# Side-chain edits in a minibinder against a Bacteroidota RES domain-containing protein

The binder covered a surface of helices and loops on a RES domain-containing protein from Bacteroidota, where hydrophobic side chains lay among positively charged ones. All structures and outcomes described here were predicted by computation, and none was tested in the laboratory.

Target sequence, possibly a single domain of the protein: MEVFRLSKKQFARDLSGRGAELAGGRWNSKGVPVLYTAQSRALCTAELAVHLPLQIVPKDYQLITITIPDDTPFFQPKRLPRDWNSLPHSDSTQKIGDQFITKNQFLMMKVPSVVVQGDFNYVINPFHSLFSNVKIKKVESYRFDKRFFIK

Starting binder, 74 residues: DFLKDVREIFEYHKAQISNRLEDMLDALEENGPEMSPEEMRQLMIKTLELVRESLTSMKENLEMAFEKELEEQQ

Predicted structure:
């Protein structure tokens, strides 16, 4: 299967989860390394667009295509906290992601996107024994349609 | 190594701040003729809020790194 990331060039080949470790995210507390990926290029673009100030057209972004073996088991939370989609995010979903890392039973966790209803992101555990199967397939300069960001 | 961790925290947040400021300046240069003064103001305010968030996050990450080091010396 293929999953995708967008990042500035200086971080494009970094799969350590260090950025999420330092920033924290919806599905991880600060101090917990995870690698956020999206199911599609379009989902990556939509998620970037909602986090940038209006009128910024992203520049110097790389699209990272990552391959994972098709039969890889994943964790999917069966029930979500009532506030899983809150803005800003709450610690309830962070606790789920932190436990997913601590338990270390699965390479990845499949979670719904707050930005695009019905789409999923994959949170990858860099400490899992199967992480060696997570491969960068391609890193390429990525062009955005300005209409996502200006209008 | 503690000093390596501190350096990585500084470099990460420095990069985030620099990227946000560069993105704002690029947008003003390329799109400014088509932006209203209010749109320019909102762009600058939002960018500065993101920089402030990065500085707060850097402080928190450094505090966590120092607390971990102090515990390991006990």
């Amino acid at each position: 299967m293929e999953v995708f990331r967008l990042s500035k060039k200086q971080f494009a080949r970094d799969l350590s989860g260090r950025g999420a470790e330092l920033a924290g995210g919806r599905w991880n507390s600060k101090g917990v390394p995870v690698l956020y990926t999206a199911q599609s290029r379009a989902l990556c673009t939509a998620e970037l667009a909602v986090h940038l100030p209006l009128q910024i057209v992203p520049k110097d972004y790389q699209l990272i295509t990552i391959t994972i073996p098709d039969d890889t088991p994943f964790f999917q939370p069966k029930r979500l906290p009532r506030d899983w989609n809150s803005l800003p995010h709450s610690d309830s979903t962070q606790k789920i992601g932190d436990q997913f890392i601590t338990k270390n039973q699965f390479l990845m966790m499949k979670v719904p996107s707050v930005v695009v209803q019905g789409d999923f992101n994959y949170v990858i555990n860099p400490f899992h024994s199967l992480f060696s199967n997570v491969k960068i397939k391609k890193v390429e300069s990525y062009r955005f349609d300005k209409r996502f960001f200006i209008k | 190594d503690f000093l390596k961790d501190v350096r990585e925290i500084f470099e990460y947040h420095k990069a985030q701040i620099s990227n946000r400021l560069e993105d704002m300046l690029d947008a003003l240069e390329e799109n400014g003729p088509e932006m209203s003064p209010e749109e320019m103001r909102q762009l600058m305010i939002k960018t500065l809020e993101l920089v402030r968030e990065s500085l707060t996050s850097m402080k928190e990450n450094l505090e966590m790194a120092f607390e971990k080091e102090l515990e390991e010396q006990q």

The binder's first helix laid Y12 against target F11, G19 and L22, and its acidic residues paired with target R18, K8 and K59. The second helix reached target L22 and K30, and both helices met the target loop running from P53 to I56. Each round edited the reference, meaning the best design up to that point, and edits were kept only if the result ranked higher.

Round 1. N31R, L50M and L62F together improved predicted binding. In the first helix, binder N31 had hydrogen-bonded to the backbone of target Q55; arginine also bonded to Q55 and extended to I150. In the second helix, M50 kept the leucine's contact with target P53 and added H51. Longer, flexible side chains may suit these target loops, although no edit was isolated. Binder position 62 had no lasting contact before or after, and binder R20 now lay near the similarly charged target K8. All three edits were kept.

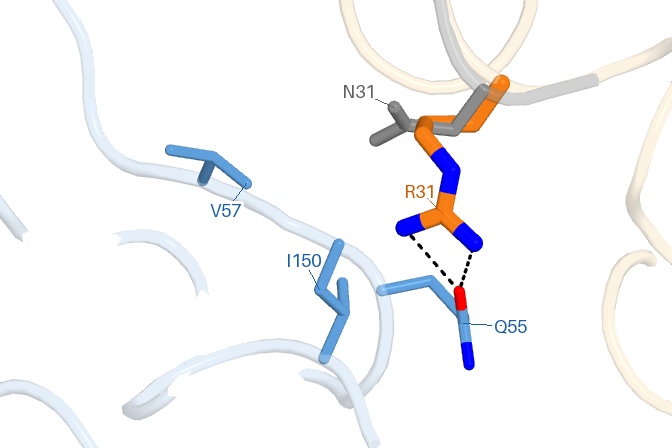
Binder edit N31R is shown with target Q55, V57 and I150, with the old side chain gray, the new one orange and target residues blue. Dashes in these pictures mark polar contacts in a single prediction; the description keeps to bonds found in a majority of the models.

Round 2. E8D, M50Y and S57D left predicted binding essentially unchanged. Binder D8 preserved the salt bridge to target R18, and D57 replaced a hydrogen bond to target K30 with a salt bridge and packing. Binder Y50 lost the methionine's contacts with target H51 and P53. Gain and loss may have cancelled, and the reference stood.

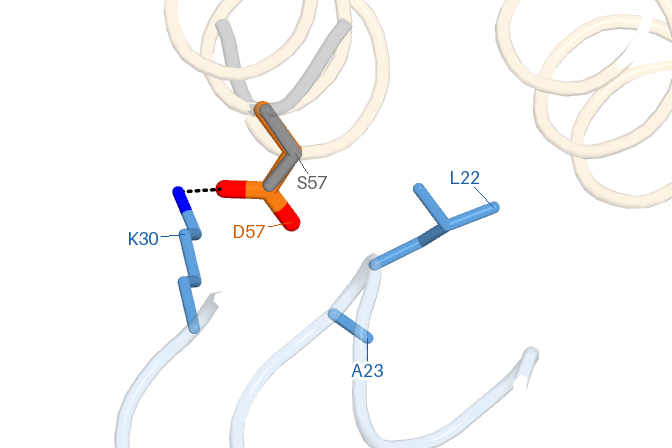
Binder edit S57D is shown with target L22, A23 and K30.

Round 3. With Y12F and D23L, both in the first helix, the design ranked about level with the reference. The binder's ring at position 12 stayed on target G19 and L22 but exchanged F11 for A23. Binder L23 gave up the salt bridge to target K8 and rested against L54 as well as I56. Nearby, binder N19 bonded to target K8 and binder D26 paired with target K59, perhaps compensating. Neither edit was kept.

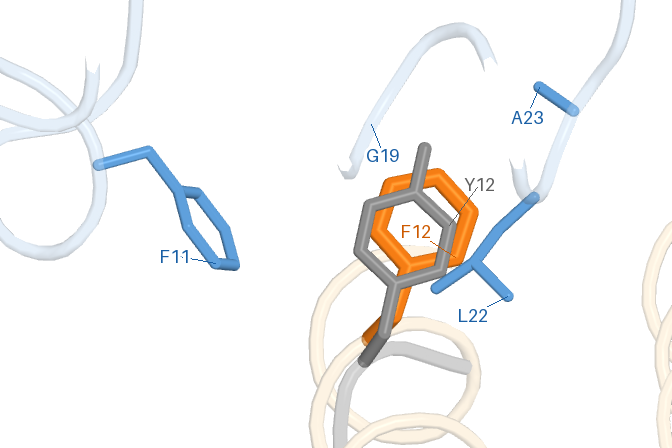
Binder edit Y12F is shown among target F11, G19, L22 and A23.

Round 4. D5E with E39Q outperformed the reference in silico and replaced it. Binder position 5 retained its salt bridge to target R18, while Q39, in the second helix, only grazed target Q55 and K151. Binder S57 lost its hydrogen bond to target K30. The longer glutamate may reach the arginine more comfortably, but the contacts offered no clear explanation.

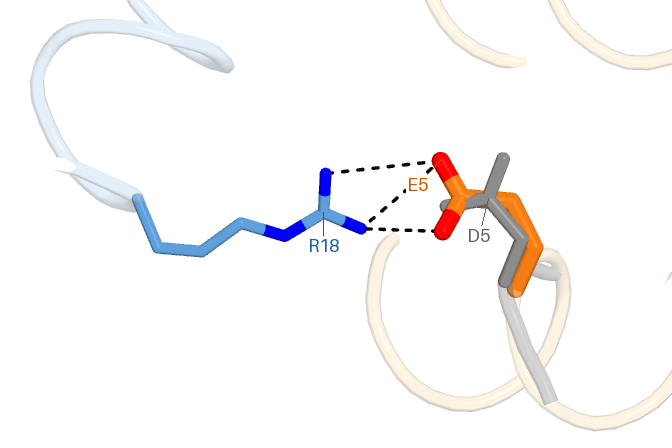
Binder edit D5E is shown beside target R18.

Round 5. R31W, T47W and S57E greatly reduced predicted binding and were discarded. Binder W31 still engaged target Q55 and I150, and E57 made only marginal contact with target K30. Binder W47 settled on target P53 and I56, where threonine had merely brushed P53, while binder D23 and L43 lost their packing against target I56. The bulky indole may have displaced its neighbours from this loop.

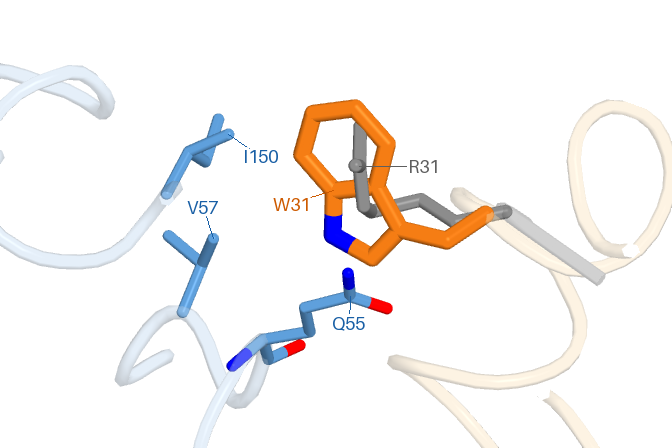
Binder edit R31W is shown with target Q55, V57 and I150.

Round 6. The design carrying H13V and L43Y ranked far lower and was dropped. Binder V13 lost the histidine's faint contact with target L22. Binder L43 had lain against target P53 and I56, whereas tyrosine held only I56, and binder M50 came away from target H51. A larger, more polar ring may fit poorly where the second helix meets the loop.

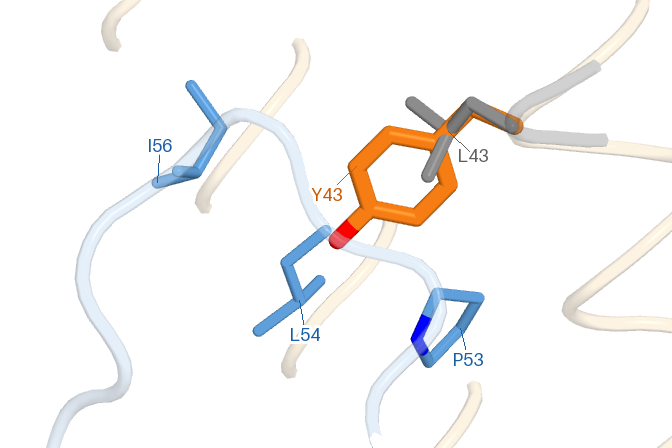
Binder edit L43Y is shown against target P53, L54 and I56.

Round 7. Y12F and Q16V were predicted to improve binding, and both entered the reference. Binder F12 kept target F11, G19 and L22 and added A23. Binder V16 made no persistent contact where glutamine had grazed target F11, and binder A15 lost its contact with that ring. Removing polar groups beside a hydrophobic patch plausibly helped. However, Y12F had brought no net gain alongside D23L, so the accompanying edit appeared to matter.

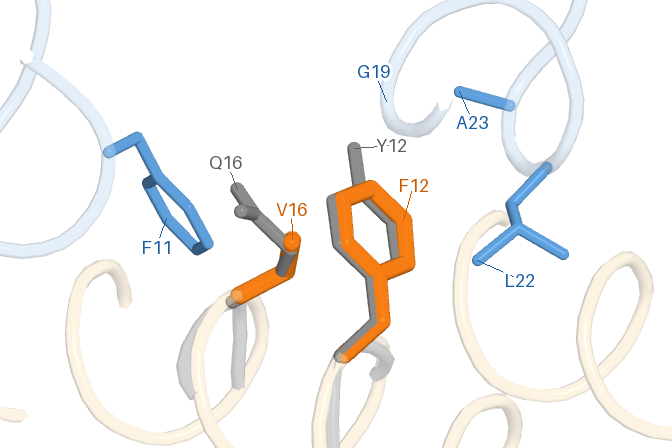
Binder edits Y12F and Q16V are shown with target F11, G19, L22 and A23.

Round 8. M24V with A27I underperformed in silico and was not retained. Binder position 24 stayed peripheral, while I27 touched target L54 in addition to I56. Despite some gains elsewhere, binder M35, L43 and M50 lost target Q55, I56 and H51, respectively. Replacing a small alanine with a branched side chain may have shifted how the target loop sat between the helices.

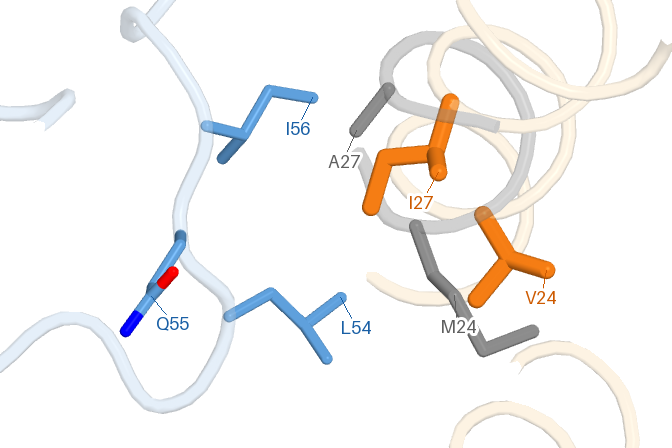
Binder edits A27I and M24V are shown with target L54, Q55 and I56.

Round 9. Predicted binding was reduced by F12Y, N19W and S57Q, so the reference stood. Binder Y12 lost target A23, which binder Q57 now engaged through packing and a backbone hydrogen bond. Binder W19 spread from target K8 onto Q10 and F11, but binder M50 lost target H51. The added contacts may not have repaid that loss or the return of a hydroxyl to the hydrophobic patch.

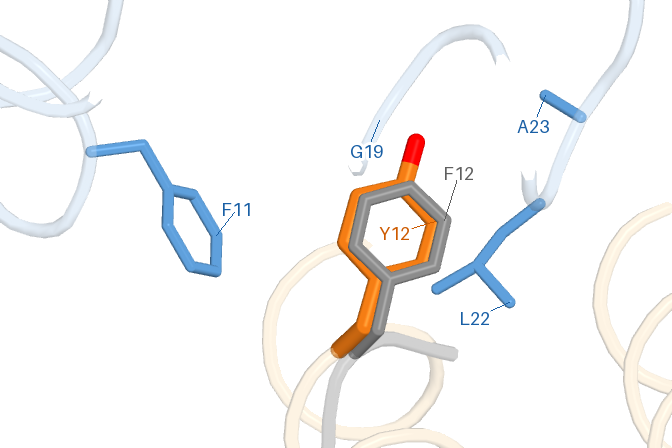
Binder edit F12Y is shown among target F11, G19, L22 and A23.

Round 10. R20Y and E29K, both in the first helix, ranked higher and were carried forward. Binder R20 had placed a positive charge close to target K8; the neutral tyrosine removed it and lightly touched target H51. Binder position 29 had no stable target contact in either form. Relief of charge repulsion was the likeliest explanation, though the edits were not separated. Binder F12 also lost target A23, suggesting that this contact was dispensable.

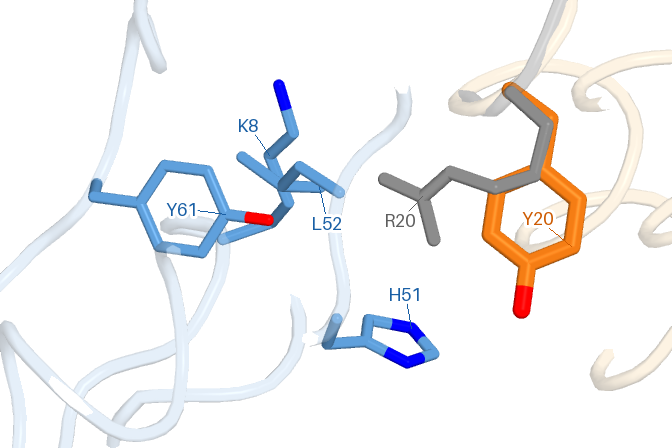
Binder edit R20Y is shown with target K8, H51, L52 and Y61.

Round 11. E5W and H13D were predicted to impair binding and were rejected. Binder W5 lay across target R18, E21 and L22, at the cost of the glutamate's salt bridge to R18. Binder D13 lost a weak contact with target L22. The target arginine may be better served by an opposite charge than by a broad aromatic surface.

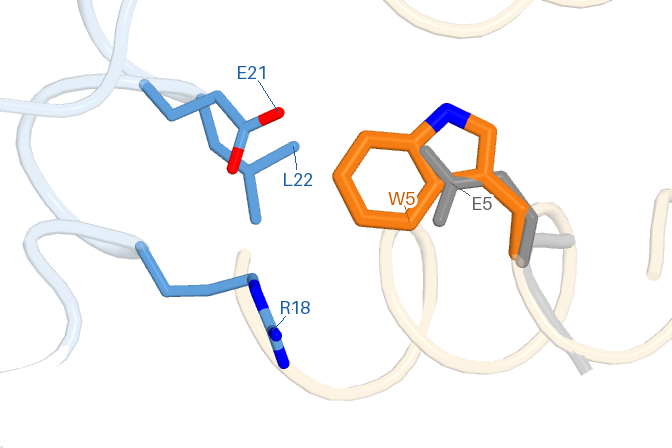
Binder edit E5W is shown with target R18, E21 and L22.

Round 12. The combination of F12Y, M50L and S57T ranked lower, leaving the reference in place. Binder Y12 and T57 had the same partners as their predecessors, but L50 reached only target P53 and no longer H51. Binder E60 and M64 also ceased to pack against target K30. Looser packing along the second helix could account for the decline.

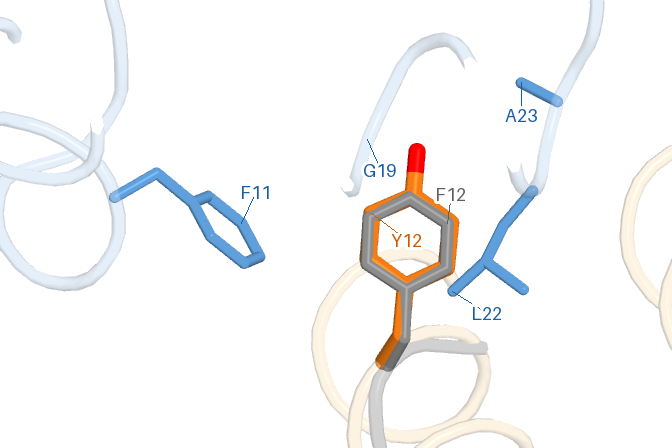
Binder edit F12Y is shown beside target F11, G19, L22 and A23.

Round 13. F12I with M50I underperformed by a wide margin in silico, and neither was kept. Binder I12 touched target R18 and L22 but no longer F11 or G19, and binder I50 held target P53 without H51. Isoleucine preserved hydrophobicity at both sites, but probably lacked the flat face of phenylalanine and the reach of methionine.

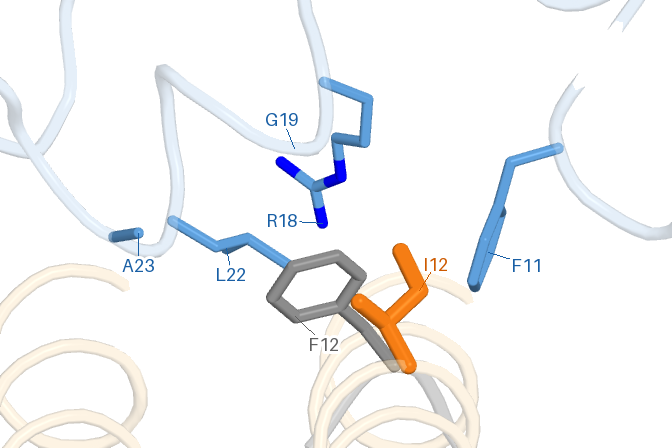
Binder edit F12I is shown with target F11, R18, G19, L22 and A23.

Round 14. E5W and S57Y sharply reduced predicted binding and were set aside. Binder W5 again traded the salt bridge with target R18 for packing. Binder Y57 added target A23 to the serine's contact with K30, while binder M64 lost target K30 and binder M50 lost target H51. The drop exceeded that seen with E5W and H13D, suggesting that the tyrosine crowded the second helix against the target.

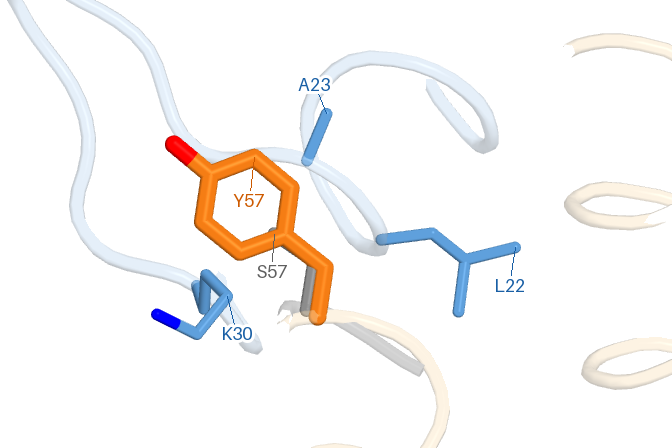
Binder edit S57Y is shown with target L22, A23 and K30.

Round 15. After N19V and M24Y, the design ranked far below the reference and was abandoned. Binder position 19 still lay against target K8, and position 24 still only skimmed target I56, so the direct contacts explained little. Binder A27 and M50 did lose target I56 and H51, respectively, which hinted at an indirect disturbance around the loop.

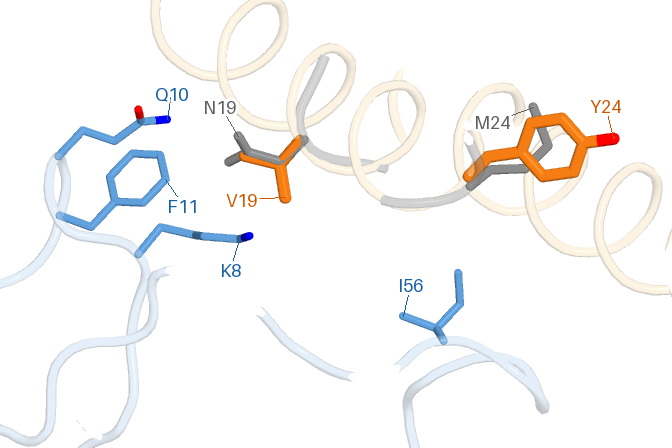
Binder edits N19V and M24Y are shown with target K8, Q10, F11 and I56.

Round 16. M35N and N61I reduced predicted binding and were not adopted. In the binder's connecting loop, N35 scarcely reached target Q55, on which methionine had rested. Binder I61 contacted target L22 and K30 but could not reproduce the asparagine's hydrogen bond to the L22 backbone. Binder H13 gained a bond to that backbone, apparently without making up for the losses.

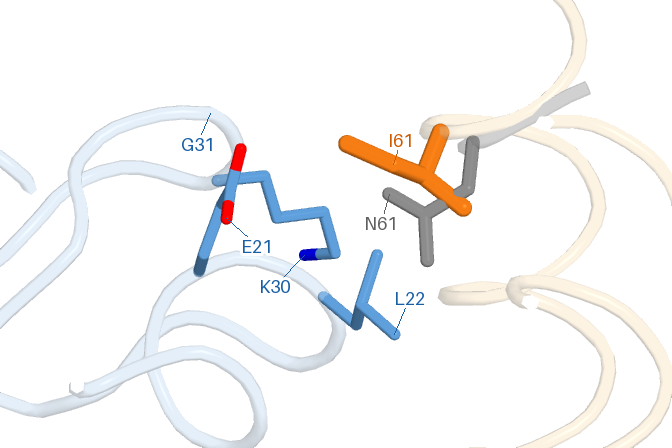
Binder edit N61I is shown with target E21, L22, K30 and G31.

Round 17. V16P and S57H were predicted to impair binding severely and were discarded. Binder V16 had lightly touched target F11, and binder S57 had rested on target K30. The edited binder could not be placed reliably, so its contacts were unknown. Proline lacks the backbone amide hydrogen that a helix needs and may have disrupted the first helix, although the histidine could also have contributed.

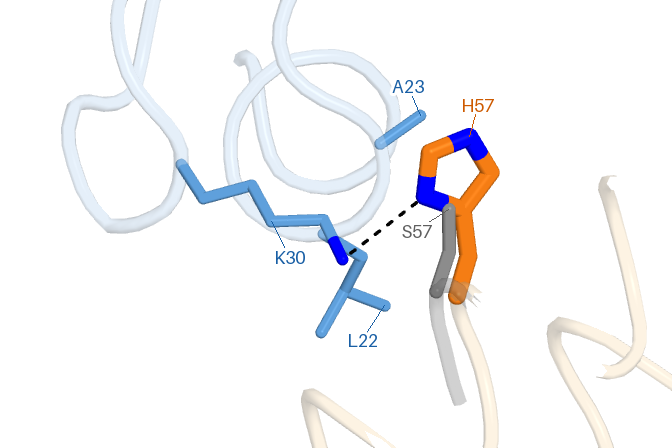
Binder edit S57H is shown with target L22, A23 and K30.

The best design overall came from round 10 and carried D5E, Y12F, Q16V, R20Y, E29K, N31R, E39Q, L50M and L62F. It ranked far above the starting binder, and its interface was predicted with confidence.

Final binder: DFLKEVREIFEFHKAVISNYLEDMLDALKERGPEMSPEQMRQLMIKTLEMVRESLTSMKENFEMAFEKELEEQQ

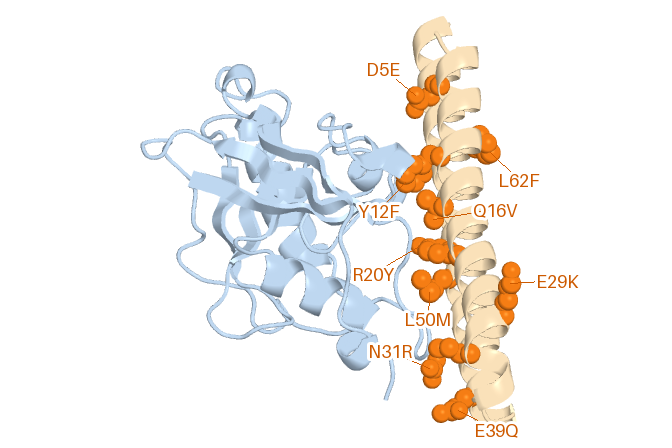
The final complex is shown with the target pale blue, the binder pale orange and side chains that differ from the start as orange spheres.

Against this target, the predictions favored acidic partners for the basic residues: binder E5 and E8 for target R18, binder D23 for target K8, binder E30 for target K59, and binder E60 for target K30. Of these, D23 was replaced without net cost in one combination. On the hydrophobic patch of target F11, G19 and L22, they favored phenylalanine at binder position 12, with valine at 16 and asparagine at 61 bonding to the target backbone.

Around target H51 to I56, the preferred binder had a small A27, an aliphatic L43, and long, flexible R31, M35 and M50. Many lower-ranked designs lost the contact with target H51, although M50Y did so without net penalty alongside E8D and S57D.

The predictions argued against a positive charge at binder position 20, tryptophan in place of the acid at 5, added bulk at 24, 27, 43 or 47, and proline within the first helix. At binder position 57, serine and aspartate were tolerated, whereas every other residue tried appeared in a lower-ranked design. Because edits always came in groups, these preferences remain inferences about the individual positions.